# Minibinder design review: an AsnC family transcriptional regulator

An exposed tyrosine on a helix is the landmark of this site on the target, an AsnC family transcriptional regulator from Pseudomonadota. A glycine and a leucine one turn away offer a nonpolar surface, with basic side chains nearby.

Target sequence: MTQREEIQFRLLQVLKDEPQISQRELALRMGISLGLTNYCLKALIAKGWVKTKNFLESGRKDRYLYQLTPQGIANKAQLTREFLARKRAEYQTIETEIRDLEATLEETGTDLFFDRRDDPQDAKK

Starting minibinder, 94 residues: GEDELKPFESDEEINAFEAVARRLDERADNDPAVLEEYRPSLDNPDHMGVFNIPAFGLVLESIARGNVRLTPEEADEIIDAGYERYQEAQRRRQ

The predicted pose of the binder on its target:
């Protein structure tokens, strides 16, 4: 998953949960610039993944409701599956690294076998 | 052109854009005149030419040429050039 795809995923996720969020608040939530937020959001709208519904409140004609389209929902689901798959692969790699380190300790120190025993007198032999 | 939103192909391209965009945010926070000129476009997702911010066009051109490692000074130069182009466009409207 590229950084671009991760930004897309996180934008879609925040917009689904907070459809009335301002772009400034969105940028703060994302930890990126307002300009990058705007560029990426416009790209999602141009792709047809997000649409806007302008609604008027007294003195607030720049308020917008962001709605994920059916295409946006489908792509968010696909990005979620890809992100999950990547995280599972990372977890398996971490497990393998831990096992390799444990094996290295066993090769360099038979004490691992005796350190785990309850009876230290067995280790004196 | 302005009608094509190219996806970034690498983290370096994103970082180059972010370097300019983040410094522009900082300048807008410290200069109310810059903020006032930019605010309406940045809060409106339907503004296809977001603020007519030429600095973003300039950094995208730099990225397209493969110049993705910008020093802070180079980012400021892009912002200054973009602001001069913005002011020139505003004078033509008067």

The tyrosine, target Y39, initially meets binder L5, F8, F17 and L60. Below, target residues are labelled as such, and all others belong to the binder. Each candidate is built from and compared with the incumbent, the best design so far. All structures and outcomes are computed, not measured.

## 1. S41V and N44D

Neither S41, in helix 2, nor loop residue N44 steadily touches the target. Placed in the starting design, the substitutions shift predicted binding very unfavorably. The complex cannot be modelled reliably, and direct contacts do not explain why.

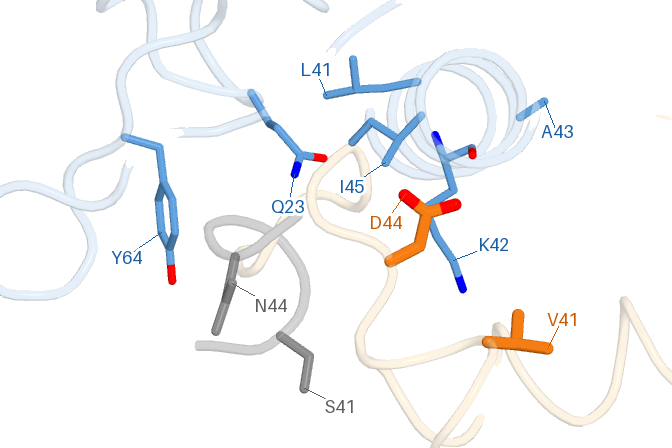
S41V and N44D on the incumbent's pose, old side chains gray and new ones orange, with target residues including Q23, K42 and Y64 in blue. Dashes in these pictures mark polar contacts in a single prediction; the text goes by what most predictions agree on, which may be fewer bonds.

## 2. D11P and H47F

D11, in helix 1, rests against target Q3, while loop residue H47 has no steady partner. This candidate is predicted to underperform the incumbent greatly. No dependable pose emerges; proline may disturb the helix, but its effect cannot be separated from that of H47F.

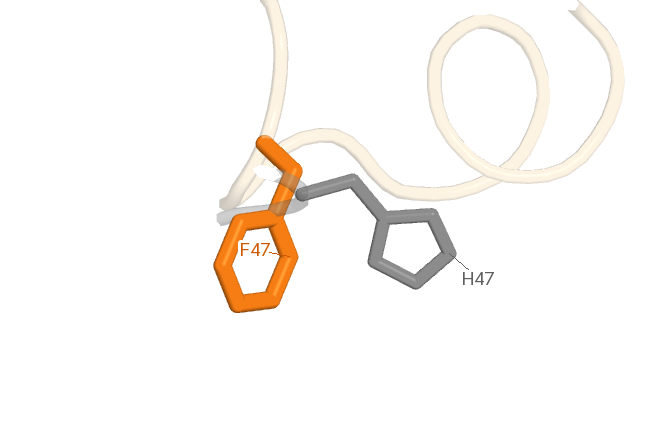
H47F on the incumbent's pose, with no target residue close enough to draw.

## 3. L35A and G49E

L35, in helix 2, and G49, in a loop, both lack steady target contacts. The computed result is tighter binding, and both substitutions are carried forward.

A35 stays out of contact, while E49 grazes target K42. Packing is lost between E18 and target I32, and between V50 and target N38. Attraction between glutamate and lysine plausibly helps, though neither substitution is tested alone.

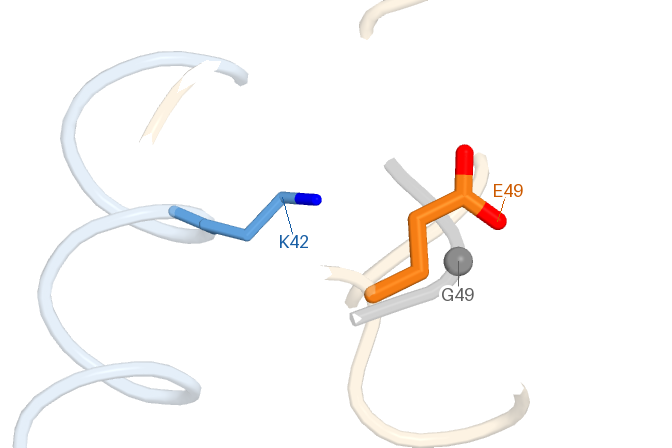
G49E beside target K42.

## 4. G1N and P7E

In the N-terminal loop, G1 has no steady contact and P7 lies against target R4. The pair outperforms the incumbent in predicted binding, and both are kept.

N1 remains unengaged. E7 packs against target R4 and K47, forms salt bridges with both, and hydrogen-bonds to target Q8. A carboxylate between basic side chains is the likely source of the gain, although G1N may contribute.

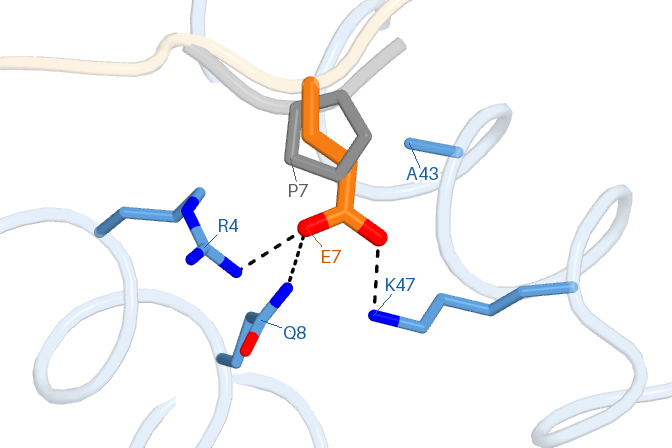
P7E among target R4, Q8, A43 and K47.

## 5. E37K and G57N

E37, in helix 2, and G57, in helix 3, make no lasting target contact. The prediction is a roughly neutral change, so the incumbent stays.

F8 gains contact with target C40, E49 with target K42, and N52 with the backbone of target G35. E7 loses its packing and its hydrogen bond to target Q8. These indirect changes may offset one another.

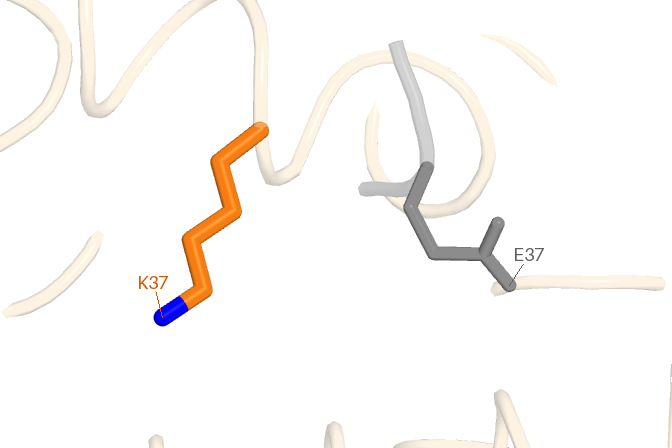
E37K with the old binder laid onto the new pose and no target residue in range.

## 6. E7P and D29R

E7 bridges target R4 and K47, whereas D29, in helix 1, has no steady partner. These substitutions shift predicted binding unfavorably and are dropped.

P7 retains only packing against target R4, and the binder shifts, rearranging the contacts of L42 and P45. Losing the salt bridges probably explains the decline, consistent with candidate 4, though D29R may share responsibility.

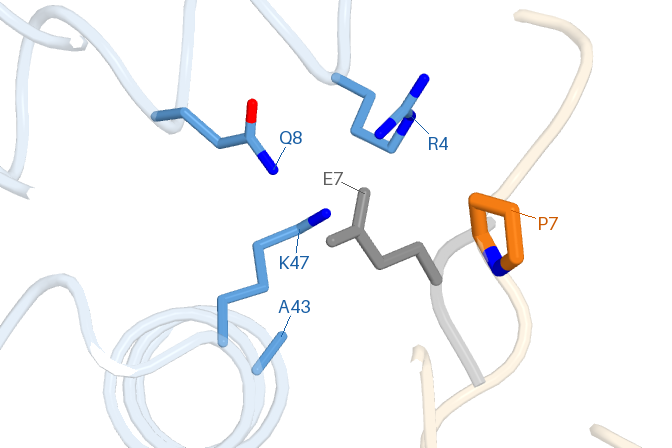
E7P near target R4, Q8, A43 and K47.

## 7. F17V and M48L

F17, in helix 1, covers target G35 and L36, and loop residue M48 touches target N38. The binder carrying both substitutions falls far below the incumbent in predicted binding.

In a shifted pose, V17 meets target L36 and Y39, and L48 makes only glancing contacts. L5 and K6 lose their hold on target Y39. Valine may be too short to fill the space over the glycine, though M48L could also matter.

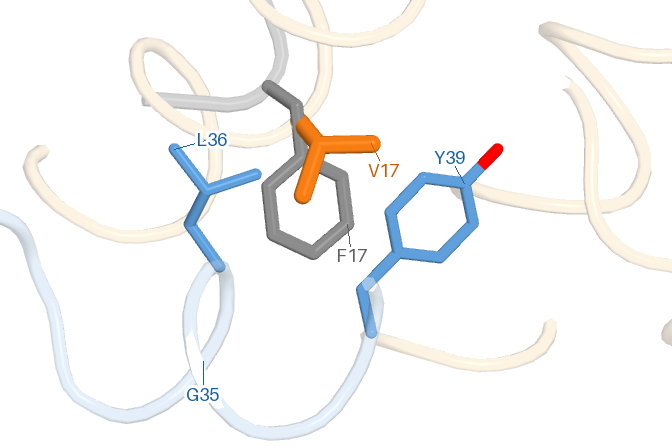
F17V with target G35, L36 and Y39.

## 8. F17W and R22W

F17 lies over target G35 and L36, while R22, further along helix 1, hydrogen-bonds to the backbone of target G31. Computed binding is much weaker. There is no trustworthy pose, but tryptophan could crowd position 17, forfeit the arginine's hydrogen bond, or both.

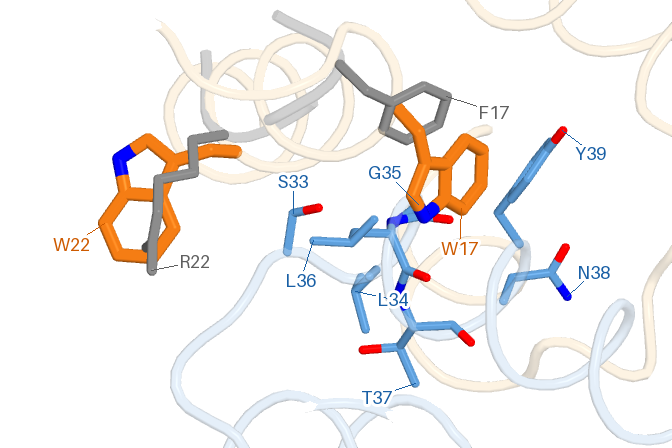
F17W and R22W on the incumbent's pose, beside target S33 through Y39.

## 9. K6P and N44D

Loop residue K6 hydrogen-bonds through its backbone to target Y39, and N44 has no steady contact. The pair roughly matches the incumbent in predicted binding and is not adopted.

P6 preserves the backbone bond, which may explain the tolerance, although the pose shifts and V50 leaves target Y39. Since N44D is tolerated here, S41V becomes the likelier problem in candidate 1.

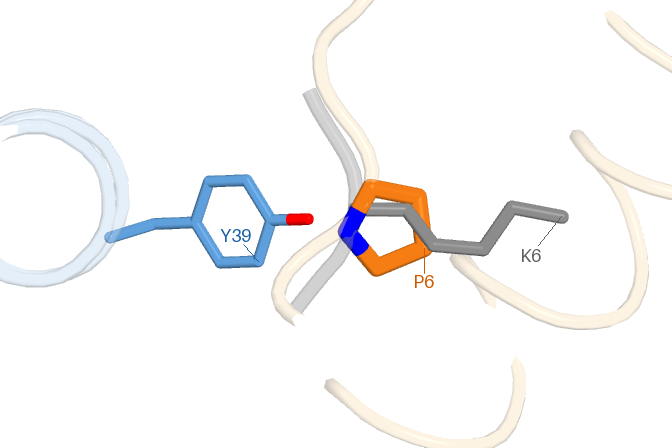
K6P beside target Y39.

## 10. I14Q and D25V

In helix 1, I14 nestles against target Q3, R4 and I7, while D25 touches target S33 and hydrogen-bonds to the backbone of target L34. The prediction is a large setback, with no reliable placement of the binder. Either change could be costly: glutamine makes a packing position polar, and valine's side chain cannot accept a hydrogen bond.

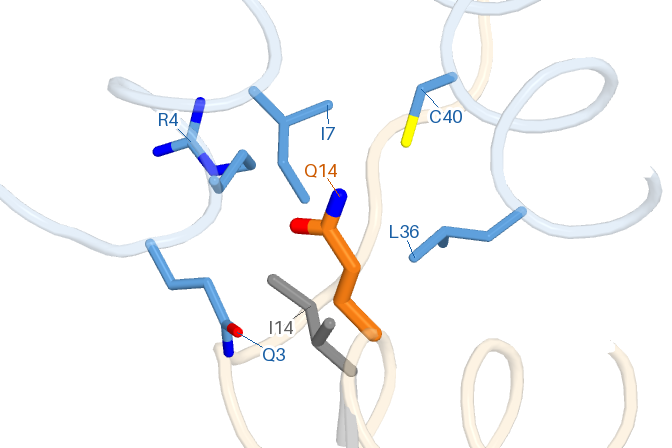
I14Q on the incumbent's pose, near target Q3, R4, I7 and L36.

## 11. E7R and D25L

E7 pairs with target R4 and K47, and D25 bonds to the backbone of target L34. Introduced into the incumbent, these substitutions sharply weaken predicted binding. The pose is unresolved; arginine probably repels the basic patch, while leucine gives up aspartate's hydrogen bonding.

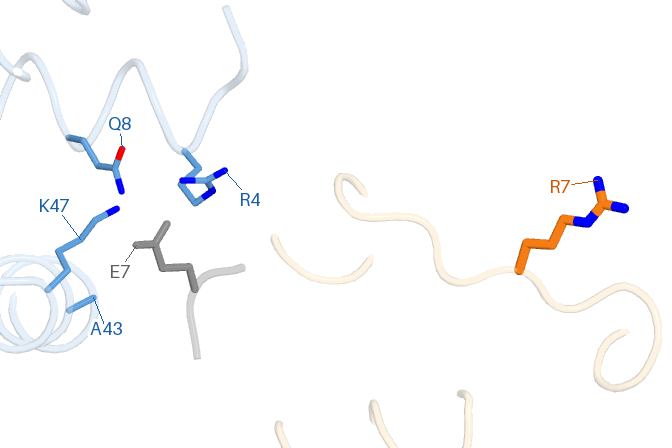
E7R on the incumbent's pose, facing target R4, Q8, A43 and K47.

## 12. K6W and E7W

K6 supplies a backbone bond to target Y39, and E7 supplies salt bridges to target R4 and K47. This candidate is predicted to underperform the incumbent.

The pose shifts, with W6 against target Y39 and W7 across target R4, Q8, C40, A43 and L44. L5 loses target Y39 and K42. The added aromatic packing apparently does not repay this loss and that of the polar bonds.

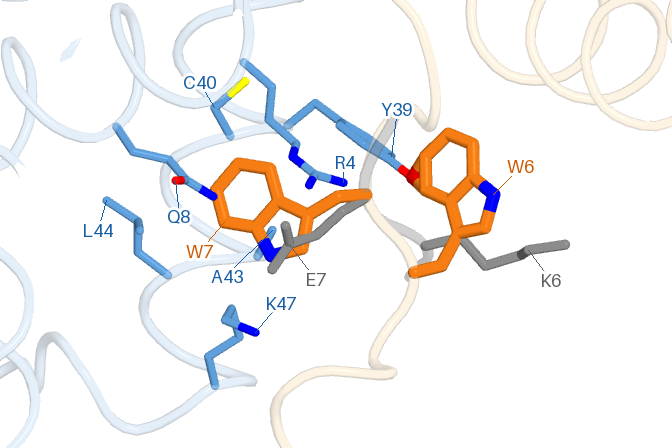
K6W and E7W with target residues including R4, Q8, Y39 and K47.

## 13. K6P and I14A

K6 bonds to target Y39, while I14 fits against target Q3, R4 and I7. Binding is computed to be far weaker.

P6 keeps its bond, but A14 only brushes target Q3, and E7 loses its hydrogen bond to target Q8 and packing with target K47. Because K6P is tolerated in candidate 9, lost bulk at position 14 is the probable cause.

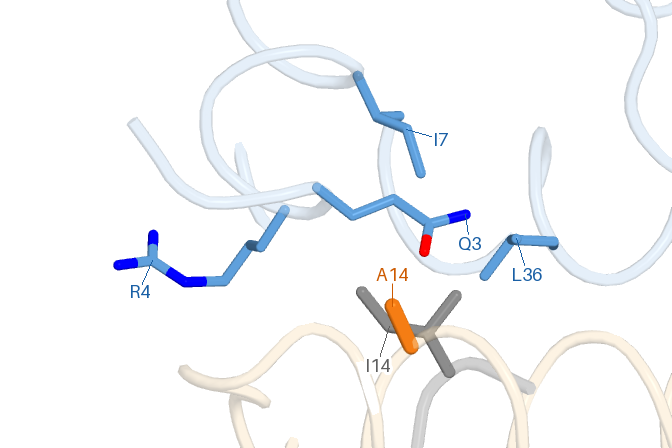
I14A with target Q3, R4, I7 and L36.

## 14. F17Y and D25L

F17 contacts target G35 and L36, and D25 engages target S33 and L34. In predicted binding, this pair stands far behind the incumbent, and no convincing pose results. The added hydroxyl may fit poorly, but D25L also appears in candidate 11 and could account for the loss itself.

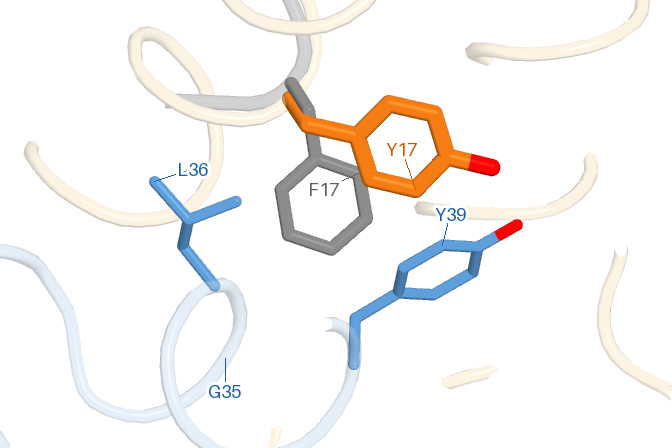
F17Y on the incumbent's pose, with target G35, L36 and Y39.

## 15. D11Y and N44E

In the incumbent, D11 hydrogen-bonds to the backbone of target Q3, and N44 has no steady partner. The modelled outcome is a major setback.

Y11 merely leans on target Q3, and E44 stays unengaged. As the pose shifts, P45 leaves target Y64 and F51 reaches target N38. Together with candidate 2, this suggests that aspartate suits position 11, near the start of a target helix.

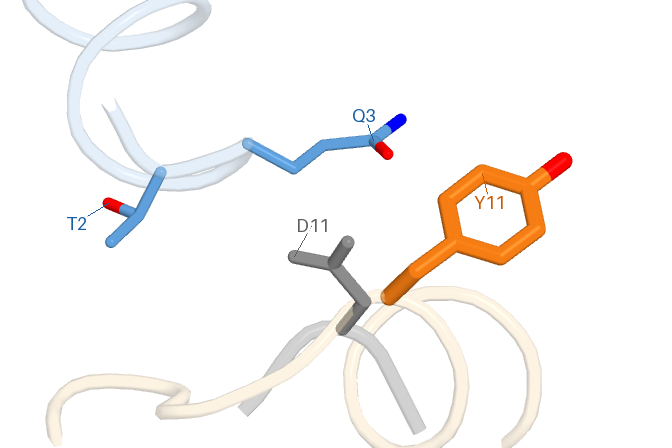
D11Y beside target T2 and Q3.

## 16. E7N and E18V

E7 bridges target R4 and K47. E18, in helix 1, touches target L36 and hydrogen-bonds to the side chain and backbone of target S33. The substitutions shift predicted binding very unfavorably, leaving no credible pose. Both remove a well-placed carboxylate, so either may be responsible.

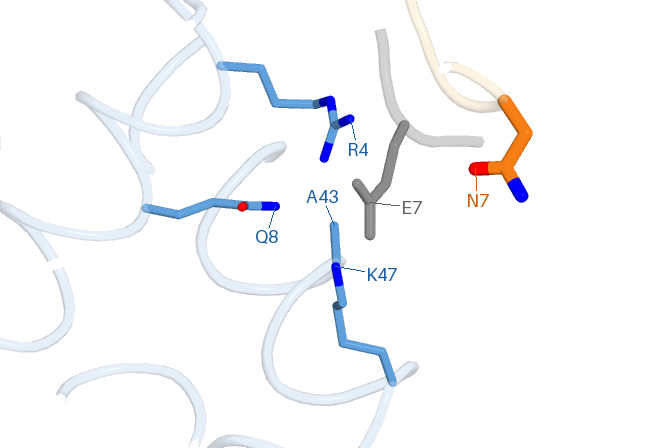
E7N on the incumbent's pose, near target R4, Q8, A43 and K47.

## 17. N44Q and M48H

N44 lacks a steady contact, and M48 rests on target N38. This candidate approximately matches the incumbent in predicted binding and is not kept.

Neither new side chain steadily touches the target. In a shifted pose, P40 engages target Q23, L34 and N38, perhaps compensating for contacts lost by L42, P45 and V50.

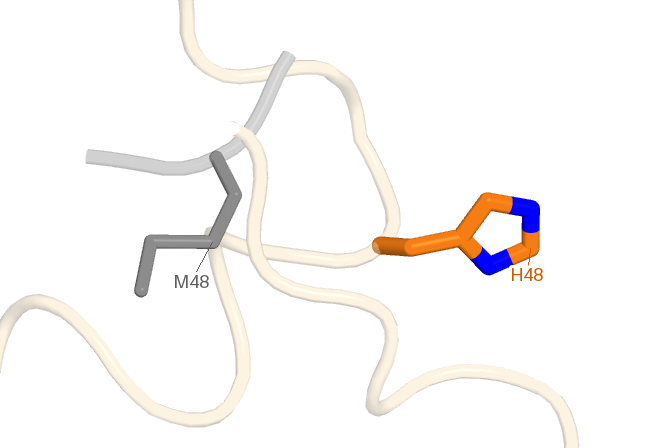
M48H with the old binder laid onto the new pose and no target residue near enough to draw.

## The best design and what the target wants

Candidate 4 is the best overall. It carries G1N, P7E, L35A and G49E, and is predicted to bind far better than the start, with a confidently modelled interface.

Final sequence: NEDELKEFESDEEINAFEAVARRLDERADNDPAVAEEYRPSLDNPDHMEVFNIPAFGLVLESIARGNVRLTPEEADEIIDAGYERYQEAQRRRQ

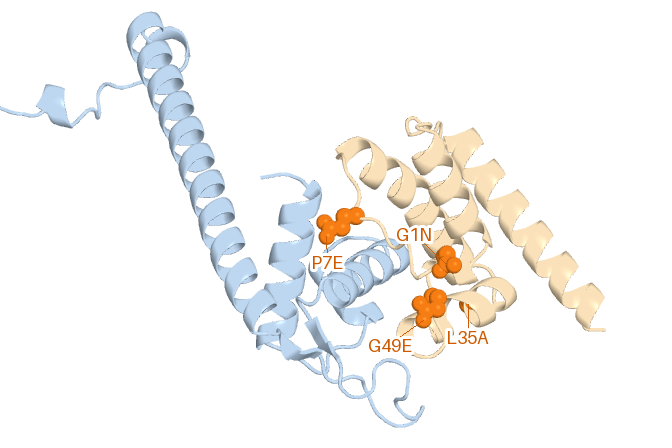
The final complex, target pale blue and binder pale orange, with side chains that differ from the start as orange spheres.

The predictions favor acidic side chains facing the target's basic ones: E7 between target R4 and K47, and E49, which forms a salt bridge with target K42 in the final model. They also favor retaining D11, E18, R22 and D25, which hydrogen-bond to the target's backbone.

For packing, they favor a bulky aliphatic residue at position 14 and phenylalanine at position 17, over target G35 and L36. Nonpolar L5, F8, V50 and L60 surround target Y39, while position 6 contributes through its backbone and tolerates proline.

Substitutions are always paired here, so individual preferences remain inferences. With that limit, the predictions argue against removing the charge at position 7, making position 14 small or polar, resizing F17, or trading the hydrogen-bonding side chains of helix 1 for hydrophobic ones.